Designing a minibinder against a DUF551 domain-containing protein

The target is a DUF551 domain-containing protein from Caudoviricetes, the tailed phages. The sequence used here may be just one domain of it.

Target sequence: MTTPDQEEREMTDNRLRVAAETLLQYNGVDPMTSNLVVGLIFDKFDVTEKPEPPAPFGTIRVEASSNGRSINVFISNGDGTWVQIFHDKGYGEGHLDWCAPWDDLPPGKEEVFRP

The site is a largely hydrophobic face of beta strands, bordered by loops that carry several acidic residues. The binder has 69 residues and meets this face with two helices and the loop between them.

Starting binder: SREAIEALKRKHARNVKIYESFLDKAAELLAKGEAPEFMTPEFYEALRESYLREKRKMERIIEYLEANQ

In silico complex, binder last:
């Protein structure tokens, strides 16, 4: 029986093998040779993808509340962490409510600004 | 409870570290004229004041809980 962790590792490994083969083929290596070379490399080495760089300082992502009245604003600190601000659209004040910050922002937030 | 108070203090310390790092970076970029367009001095000050207000509230809560454990 495959666990969620085993499924995730399996999917990640397959994606990396396909990406490596694609890079070789893009650079003129025939498919059979590409598959062989990638297989040899993956058999000998633990291959991982380089981490994506953090969003630059000041990148903004947003999430509207389910009732559409308020908005959560997430601003990148530039080091992988994010601050969160809650803004209530129902008030005409420039009031911003502080929320707990994030070490890693969940997916699904709409990016609306990138420096 | 002691365990809950210590967890709250760790969370507060982490939040302070992240927020102050963010505000320090914003101030640095403003001083250099390199801040993102939305990060005006007025917006920075609003964020800073909101943060300081919330920081003080949490510190008072922790003091109360420690005094009453």
């Amino acid at each position: 029986m495959t666990t969620p962790d085993q499924e995730e590792r399996e999917m990640t490994d397959n994606r990396l093998r396909v990406a490596a083969e694609t890079l070789l083929q893009y650079n003129g290596v025939d498919p059979m040779t590409s598959n062989l070379v990638v297989g040899l490399i993956f058999d000998k080495f633990d291959v991982t993808e380089k981490p994506e760089p953090p969003a630059p300082f000041g990148t903004i992502r947003v999430e509207a509340s389910s009732n559409g009245r308020s908005i959560n604003v997430f601003i990148s600190n530039g080091d992988g962490t994010w601050v969160q601000i809650f803004h209530d659209k129902g008030y005409g004040e420039g009031h911003l409510d502080w929320c707990a910050p994030w070490d890693d922002l969940p997916p699904g937030k709409e990016e609306v600004f990138r420096p | 409870s002691r365990e809950a108070i210590e967890a709250l203090k760790r969370k507060h310390a982490r939040n302070v570290k992240i927020y102050e790092s963010f505000l320090d970076k914003a101030a640095e970029l403003l001083a250099k004229g390199e801040a993102p367009e939305f990060m005006t001095p007025e917006f920075y000050e609003a964020l800073r004041e909101s943060y300081l207000r919330e920081k003080r509230k949490m510190e008072r809560i922790i003091e109360y809980l420690e005094a009453n454990q």

At the start, the binder's first helix runs from target Asp103 and Pro101 to Phe57, its loop lies by target Ile60 and Phe113, and its second helix covers target Ile85, Leu96 and Trp98. All structures and outcomes here come from computation, not from experiment. Each variant is compared with the parent sequence, meaning the best design so far, and every replacement is in the binder.

1. The variant with isoleucine 18 to leucine and phenylalanine 38 to leucine is predicted to be strongly affinity-lowering. In the parent, Ile18 rests on target Thr81 and Pro101, while Phe38 fits among target Gly58, Ile60, Ile75 and Phe113. The variant has no reliable bound model. Leucine may fill one of these spaces less well, but the two replacements cannot be separated.

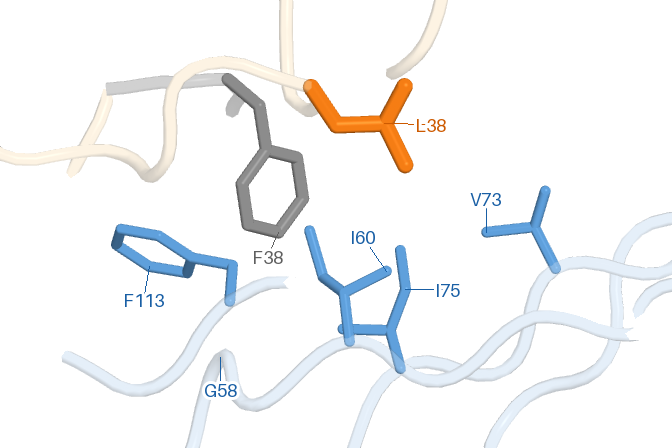
Phenylalanine 38 to leucine, with the old side chain gray, the new one orange, and target residues including Ile60, Ile75 and Phe113 blue. Only one of the repeated predictions is pictured each time, with dashes for its possible hydrogen bonds; the discussion ignores those that don't recur across predictions.

2. The thing to know about alanine 26 to tryptophan with serine 50 to alanine is that it greatly weakens the predicted interaction. Binder Ala26 only grazes target Phe57, and binder Ser50 hydrogen-bonds to the backbone of target Leu96. No dependable pose emerges, so crowding by the tryptophan and loss of the serine hydroxyl both remain possible causes.

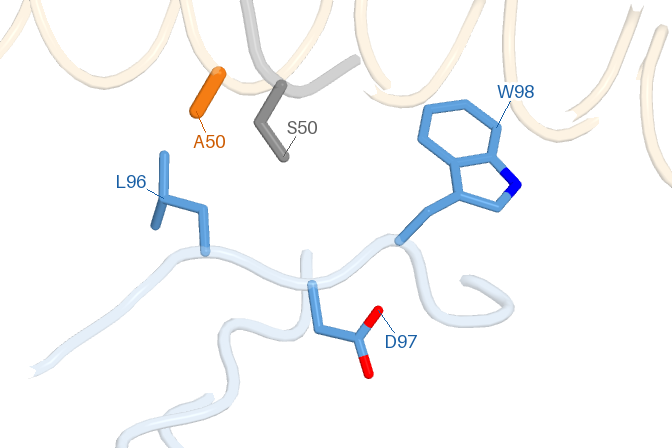
Serine 50 to alanine, beside target Leu96, Asp97 and Trp98.

3. Here's my read on lysine 25 to arginine with serine 50 to alanine: probably no real difference in predicted affinity. Arginine leans on target Phe57 as lysine does, and Ala50 trades a hydrogen bond for nonpolar contact with target Leu96 and Trp98. Binder Leu47 gains contact with that tryptophan while binder Asn15 loses it. The parent stays, and the tolerance of Ala50 suggests that Trp26 is the likelier problem in variant 2.

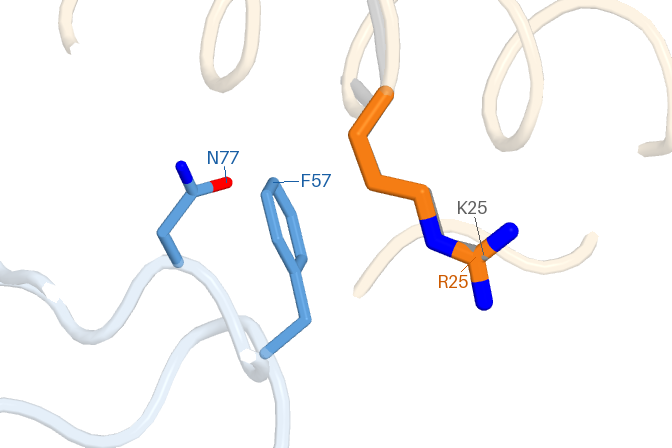
Lysine 25 to arginine, beside target Phe57 and Asn77.

4. The variant with alanine 26 to phenylalanine and leucine 47 to alanine is computed to be strongly affinity-lowering. Binder Leu47 normally covers target Ile85 and Leu96, which alanine would struggle to reach, and position 26 again receives a bulky ring near target Phe57. Either could explain why the binder cannot be placed with confidence.

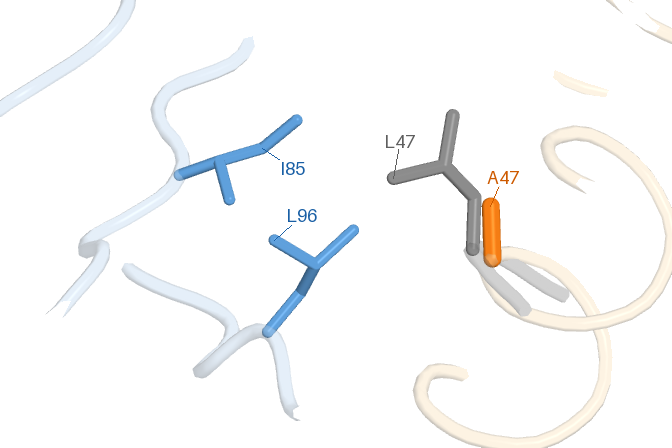
Leucine 47 to alanine near target Ile85 and Leu96, with the variant laid onto the parent's pose.

5. The thing to know about phenylalanine 38 to tyrosine with glutamate 54 to lysine is that it strengthens the modelled interaction. Tyr38 keeps a ring against target Gly58, Ile60 and Phe113, gives up Ile75, and adds a hydrogen bond to the Gly58 backbone. Lys54 still lies on target Trp98 and now forms a salt bridge with target Asp97, where glutamate offers a like charge. Both plausibly help, and this variant becomes the parent sequence.

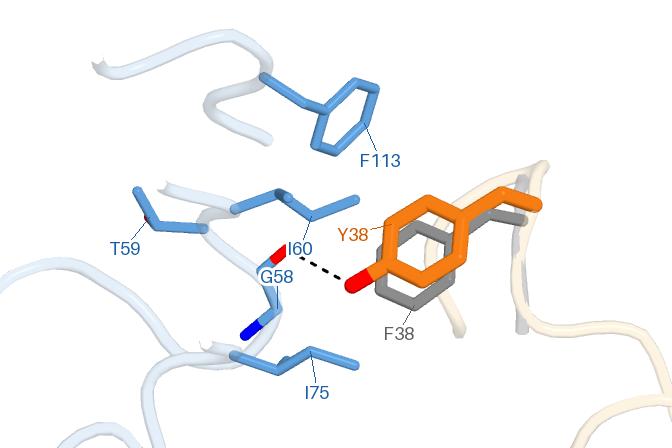
Phenylalanine 38 to tyrosine, among target Gly58, Ile60, Ile75 and Phe113.

6. Here's my read on methionine 39 to asparagine with lysine 55 to isoleucine: probably a large loss in predicted affinity. Met39 in the binder's loop touches target Phe57, whereas binder Lys55 has no lasting target contact. A short polar amide may suit that aromatic ring poorly, but without a trustworthy pose, an effect of Ile55 on the helix cannot be excluded.

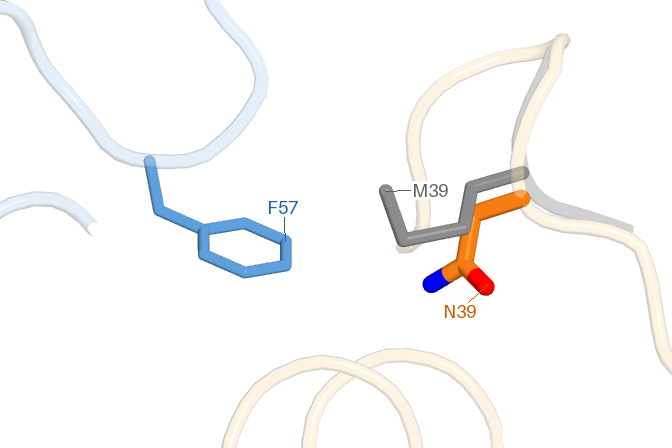
Methionine 39 to asparagine, next to target Phe57.

7. The variant with isoleucine 18 to threonine and tyrosine 19 to leucine is predicted to be affinity-preserving. Thr18 keeps target Pro101 but loses Thr81. Leu19 keeps target Val83 and Pro101 but loses Trp98 and a hydrogen bond to the Cys99 backbone. A new contact between binder Phe43 and target Ile85 may compensate. Neither original side chain appears essential, though the parent is retained.

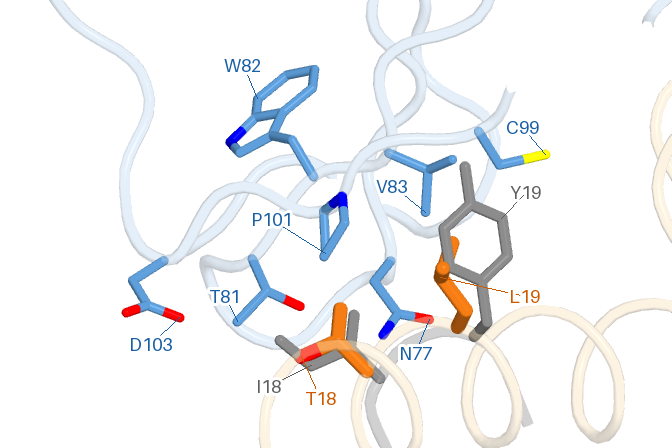
Tyrosine 19 to leucine and isoleucine 18 to threonine, near target Thr81, Val83, Cys99 and Pro101.

8. The thing to know about phenylalanine 22 to aspartate with alanine 26 to methionine is that it sharply weakens the computed interaction. Binder Phe22 sits amid target Phe57, Ile75, Asn77 and Val83, and burying a carboxylate in that mostly nonpolar patch should be costly. Methionine also enlarges position 26 beside target Phe57, so the lack of a credible pose has two candidate causes.

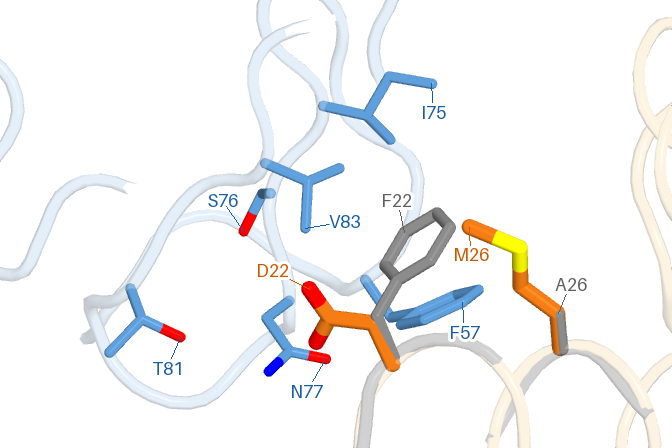
Phenylalanine 22 to aspartate and alanine 26 to methionine, laid onto the parent's pose near target Phe57, Ile75, Asn77 and Val83.

9. Here's my read on isoleucine 18 to asparagine with tyrosine 38 to isoleucine: probably a loss in predicted affinity. Asn18 leaves target Thr81 and Pro101 and merely brushes Val83. Ile38 holds only target Ile60, losing Phe113 and the Gly58 hydrogen bond. Other contacts rearrange, with binder Ser21 gaining a hydrogen bond and binder Ser50 losing one. Together with variant 1, this suggests that position 38 prefers a ring, although both variants also alter position 18.

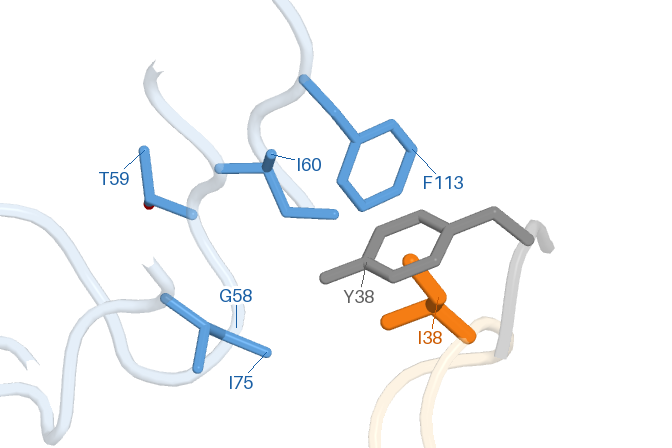
Tyrosine 38 to isoleucine, among target Gly58, Ile60, Ile75 and Phe113.

10. The variant with methionine 39 to glutamate and serine 50 to isoleucine is expected to be strongly affinity-lowering. Glutamate puts a charge where methionine meets target Phe57, and isoleucine puts a branched side chain where serine hydrogen-bonds to the backbone of target Leu96. No convincing complex is obtained. As in variant 6, polarity at position 39 is a suspect, but so is bulk at 50.

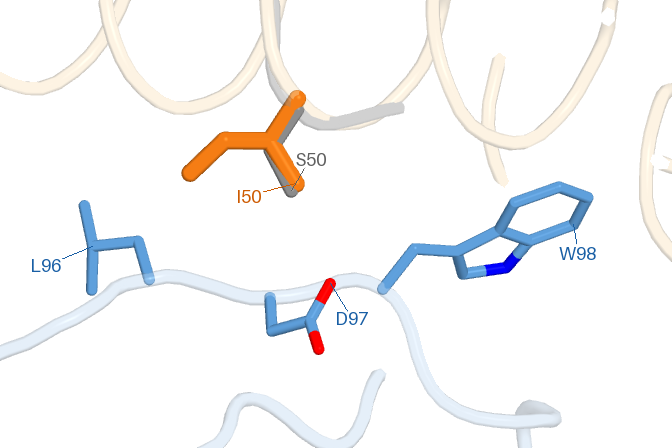
Serine 50 to isoleucine, laid onto the parent's pose beside target Leu96, Asp97 and Trp98.

11. The thing to know about proline 36 to glycine with leucine 47 to phenylalanine is that it greatly weakens the predicted interaction. Gly36 loses proline's contact with target Phe113 and probably loosens the binder's loop. Phe47 keeps target Ile85, which binder Phe43 now also touches, but exchanges target Leu96 for Val83. Loop flexibility, a poorly fitting ring, or both may be responsible.

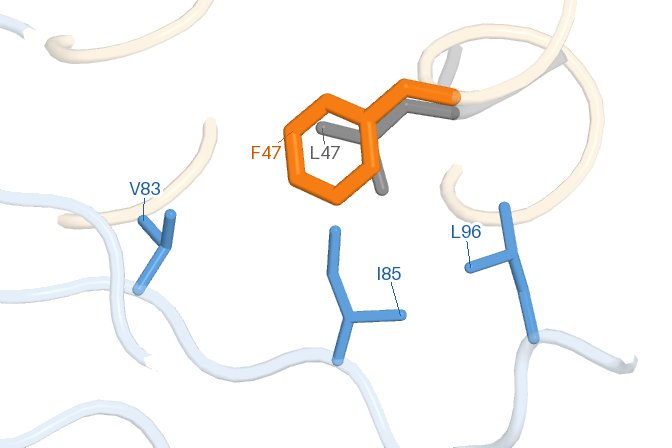
Leucine 47 to phenylalanine, near target Val83, Ile85 and Leu96.

12. Here's my read on alanine 46 to arginine with glutamate 63 to aspartate: probably a gain in predicted affinity. Ala46 scarcely reaches target Leu96, whereas the long arginine lies against it and hydrogen-bonds to the backbone of target Gly94. Position 63 makes no persistent contact in either form, so arginine is the likelier contributor, though it is not tested alone. Both replacements enter the parent sequence.

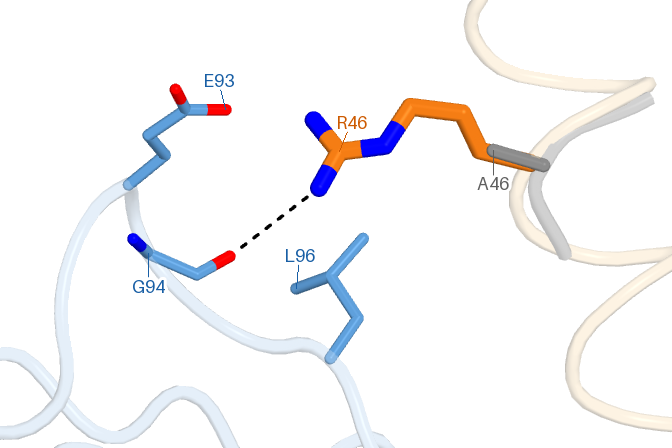
Alanine 46 to arginine, beside target Glu93, Gly94 and Leu96.

13. The variant with arginine 14 to tyrosine and phenylalanine 43 to histidine is predicted to be strongly affinity-lowering. In the parent, Arg14 forms a salt bridge with target Asp103, and Phe43 rests against target Ile75. Tyrosine cannot supply the charge, and histidine is a more polar partner for isoleucine. The variant's placement is too uncertain to show which matters more.

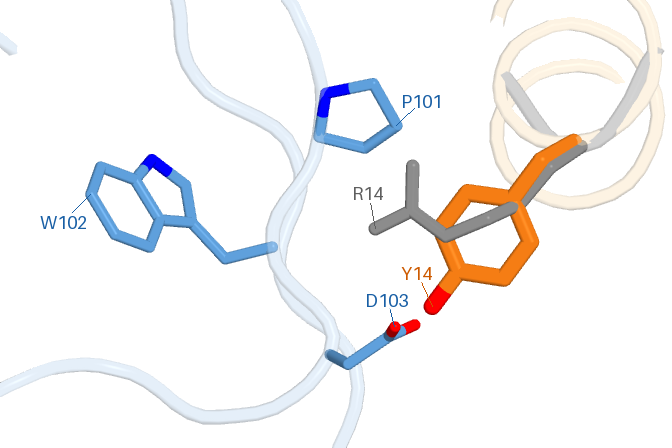
Arginine 14 to tyrosine, laid onto the parent's pose near target Pro101, Trp102 and Asp103.

14. The thing to know about leucine 29 to glutamine with leucine 47 to tyrosine is that it leaves the modelled interaction about as strong as before. Gln29 still meets target Phe57, Tyr47 still meets target Ile85, and binder Ser21 gains a hydrogen bond to target Asn77. The new side chains seem to do the work of the old ones, and the parent is unchanged.

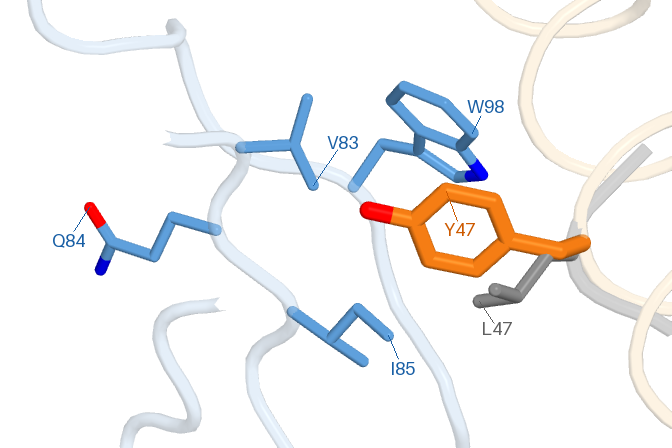
Leucine 47 to tyrosine, near target Val83, Ile85 and Trp98.

15. Here's my read on tyrosine 19 to alanine with leucine 29 to glutamine: probably a gain in computed affinity. Ala19 retains target Trp98 but gives up Val83, Pro101 and the Cys99 hydrogen bond, while Gln29 stays on target Phe57. Binder Ser21 bonds to target Asn77, and binder Phe43 reaches target Ile85. Since Gln29 brings no evident gain in variant 14, the smaller residue at 19 may let the helices settle better, though no variant isolates it. Both replacements are carried forward.

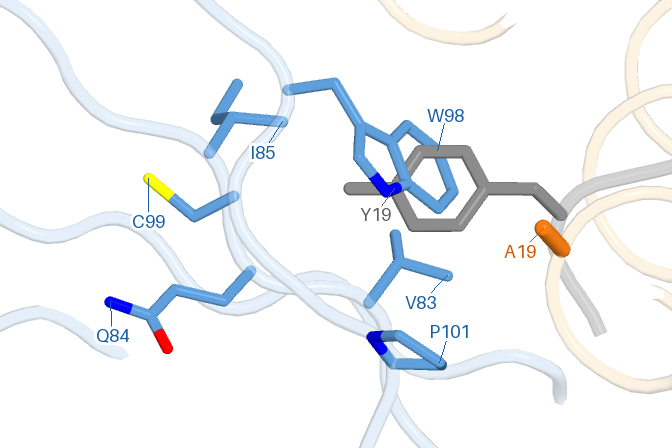
Tyrosine 19 to alanine, near target Val83, Trp98, Cys99 and Pro101.

16. The variant with alanine 4 to glutamate and alanine 13 to aspartate is computed to be affinity-lowering. Neither position engages the target before or after, so contacts do not explain the result. Aspartate may destabilize the first helix, or added negative charge may be unfavorable near an acidic target.

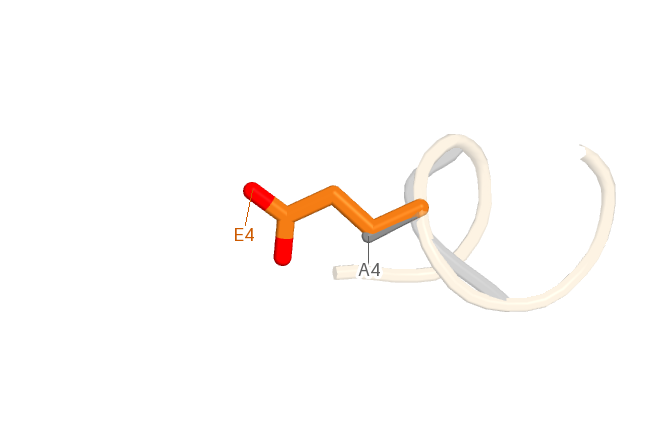
Alanine 4 to glutamate, with no target residue close enough to be drawn.

17. The thing to know about alanine 13 to aspartate with leucine 47 to tyrosine is that it sharply weakens the predicted interaction. Asp13 makes no stable contact, Tyr47 keeps target Ile85 and Trp98, and binder Tyr38 loses its packing against target Gly58. That hardly explains so large a drop. Asp13 recurs from variant 16 and may be harmful, while Tyr47, tolerated in variant 14, may fit the present parent less well.

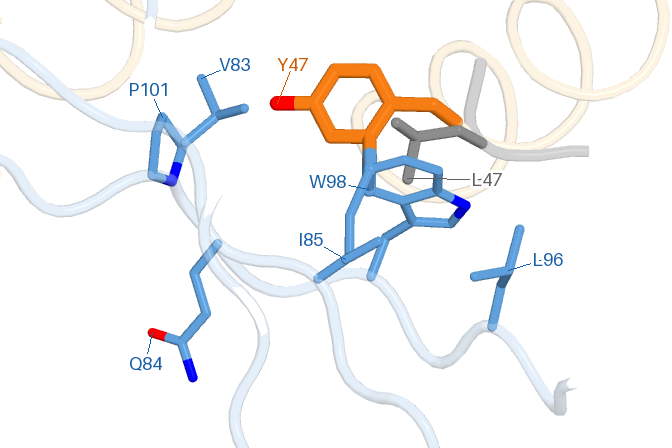
Leucine 47 to tyrosine, among target Val83, Ile85, Leu96 and Trp98.

18. Here's my read on lysine 25 to asparagine with lysine 54 to valine: probably a large loss in predicted affinity. Asn25 still touches target Phe57 and hydrogen-bonds to Asn77, but the salt bridge to target Asp79 disappears. Val54 loses both the salt bridge to target Asp97 and the contacts with target Trp98. The binder shifts, and its Phe43 leaves target Ile85, suggesting that these charge pairs help hold it in register.

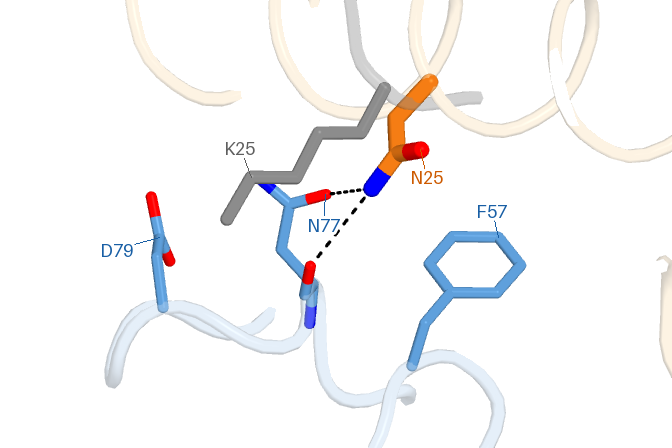
Lysine 25 to asparagine, beside target Phe57, Asn77 and Asp79.

19. The variant with serine 21 to alanine and leucine 47 to phenylalanine is expected to be strongly affinity-lowering. Ala21 loses the hydrogen bond to target Asn77, and Phe47 keeps target Ile85 but not Trp98. The binder moves, separating its Lys25 from target Asp79 and its Met39 from target Phe57. The missing hydroxyl or the larger ring could drive that movement.

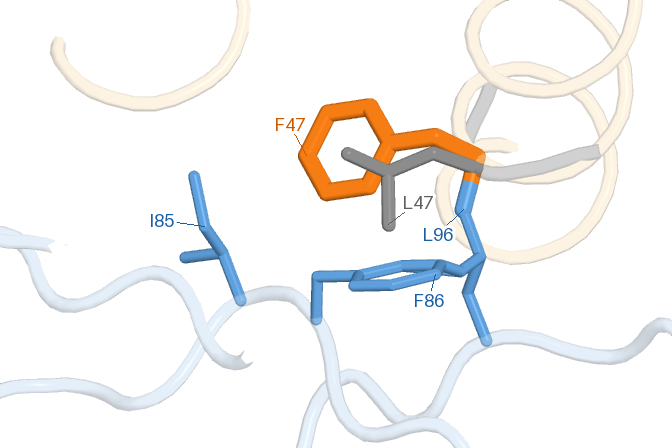
Leucine 47 to phenylalanine near target Ile85, Phe86 and Leu96, with the parent laid onto the variant's pose.

The best design overall is variant 15: SREAIEALKRKHARNVKIAESFLDKAAEQLAKGEAPEYMTPEFYERLRESYLRKKRKMERIIDYLEANQ

It carries tyrosine 19 to alanine, leucine 29 to glutamine, phenylalanine 38 to tyrosine, alanine 46 to arginine, glutamate 54 to lysine and glutamate 63 to aspartate. It is predicted to bind far better than the starting design, and its interface is modelled with confidence.

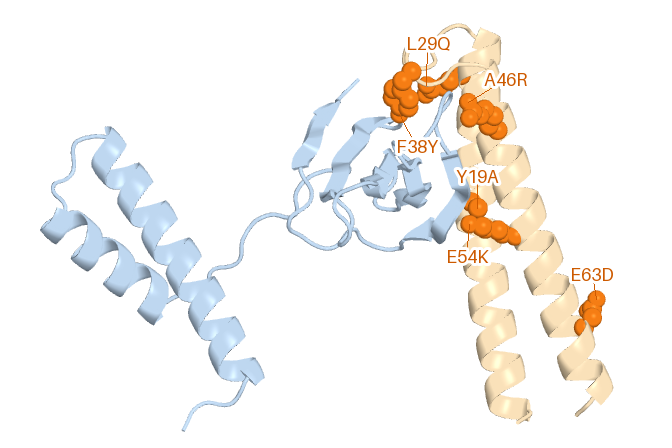
The whole final complex, with the target pale blue, the binder pale orange, and side chains that differ from the start as orange spheres.

For this target, the predictions favor a hydrophobic center. Binder Phe22 covers target Phe57, Ile75 and Val83, while binder Phe43 and Leu47 together cover target Ile75, Ile85, Leu96 and Trp98. In the binder's loop, they favor Pro36 by target Phe113, Met39 by target Phe57, and a tyrosine at 38 that combines ring contact with a hydrogen bond to the backbone of target Gly58.

Around this center they favor positive charge: in the final model, binder Arg14, Lys25, Arg46 and Lys54 pair with target Asp103, Asp79, Glu93 and Asp97, respectively. Binder serines 21 and 50 add hydrogen bonds, although alanine can be tolerated at 50. Alanine suffices at binder position 19, and either leucine or glutamine serves at 29.

Because replacements come in pairs, the things to avoid are inferences. In the binder, the predictions disfavor bulk at 26, polar or charged residues at 22, 39 and 43, glycine at 36, loss of the ring at 38, alanine or phenylalanine at 47, aspartate at 13, and removal of the positive charges that face the target's acidic rim.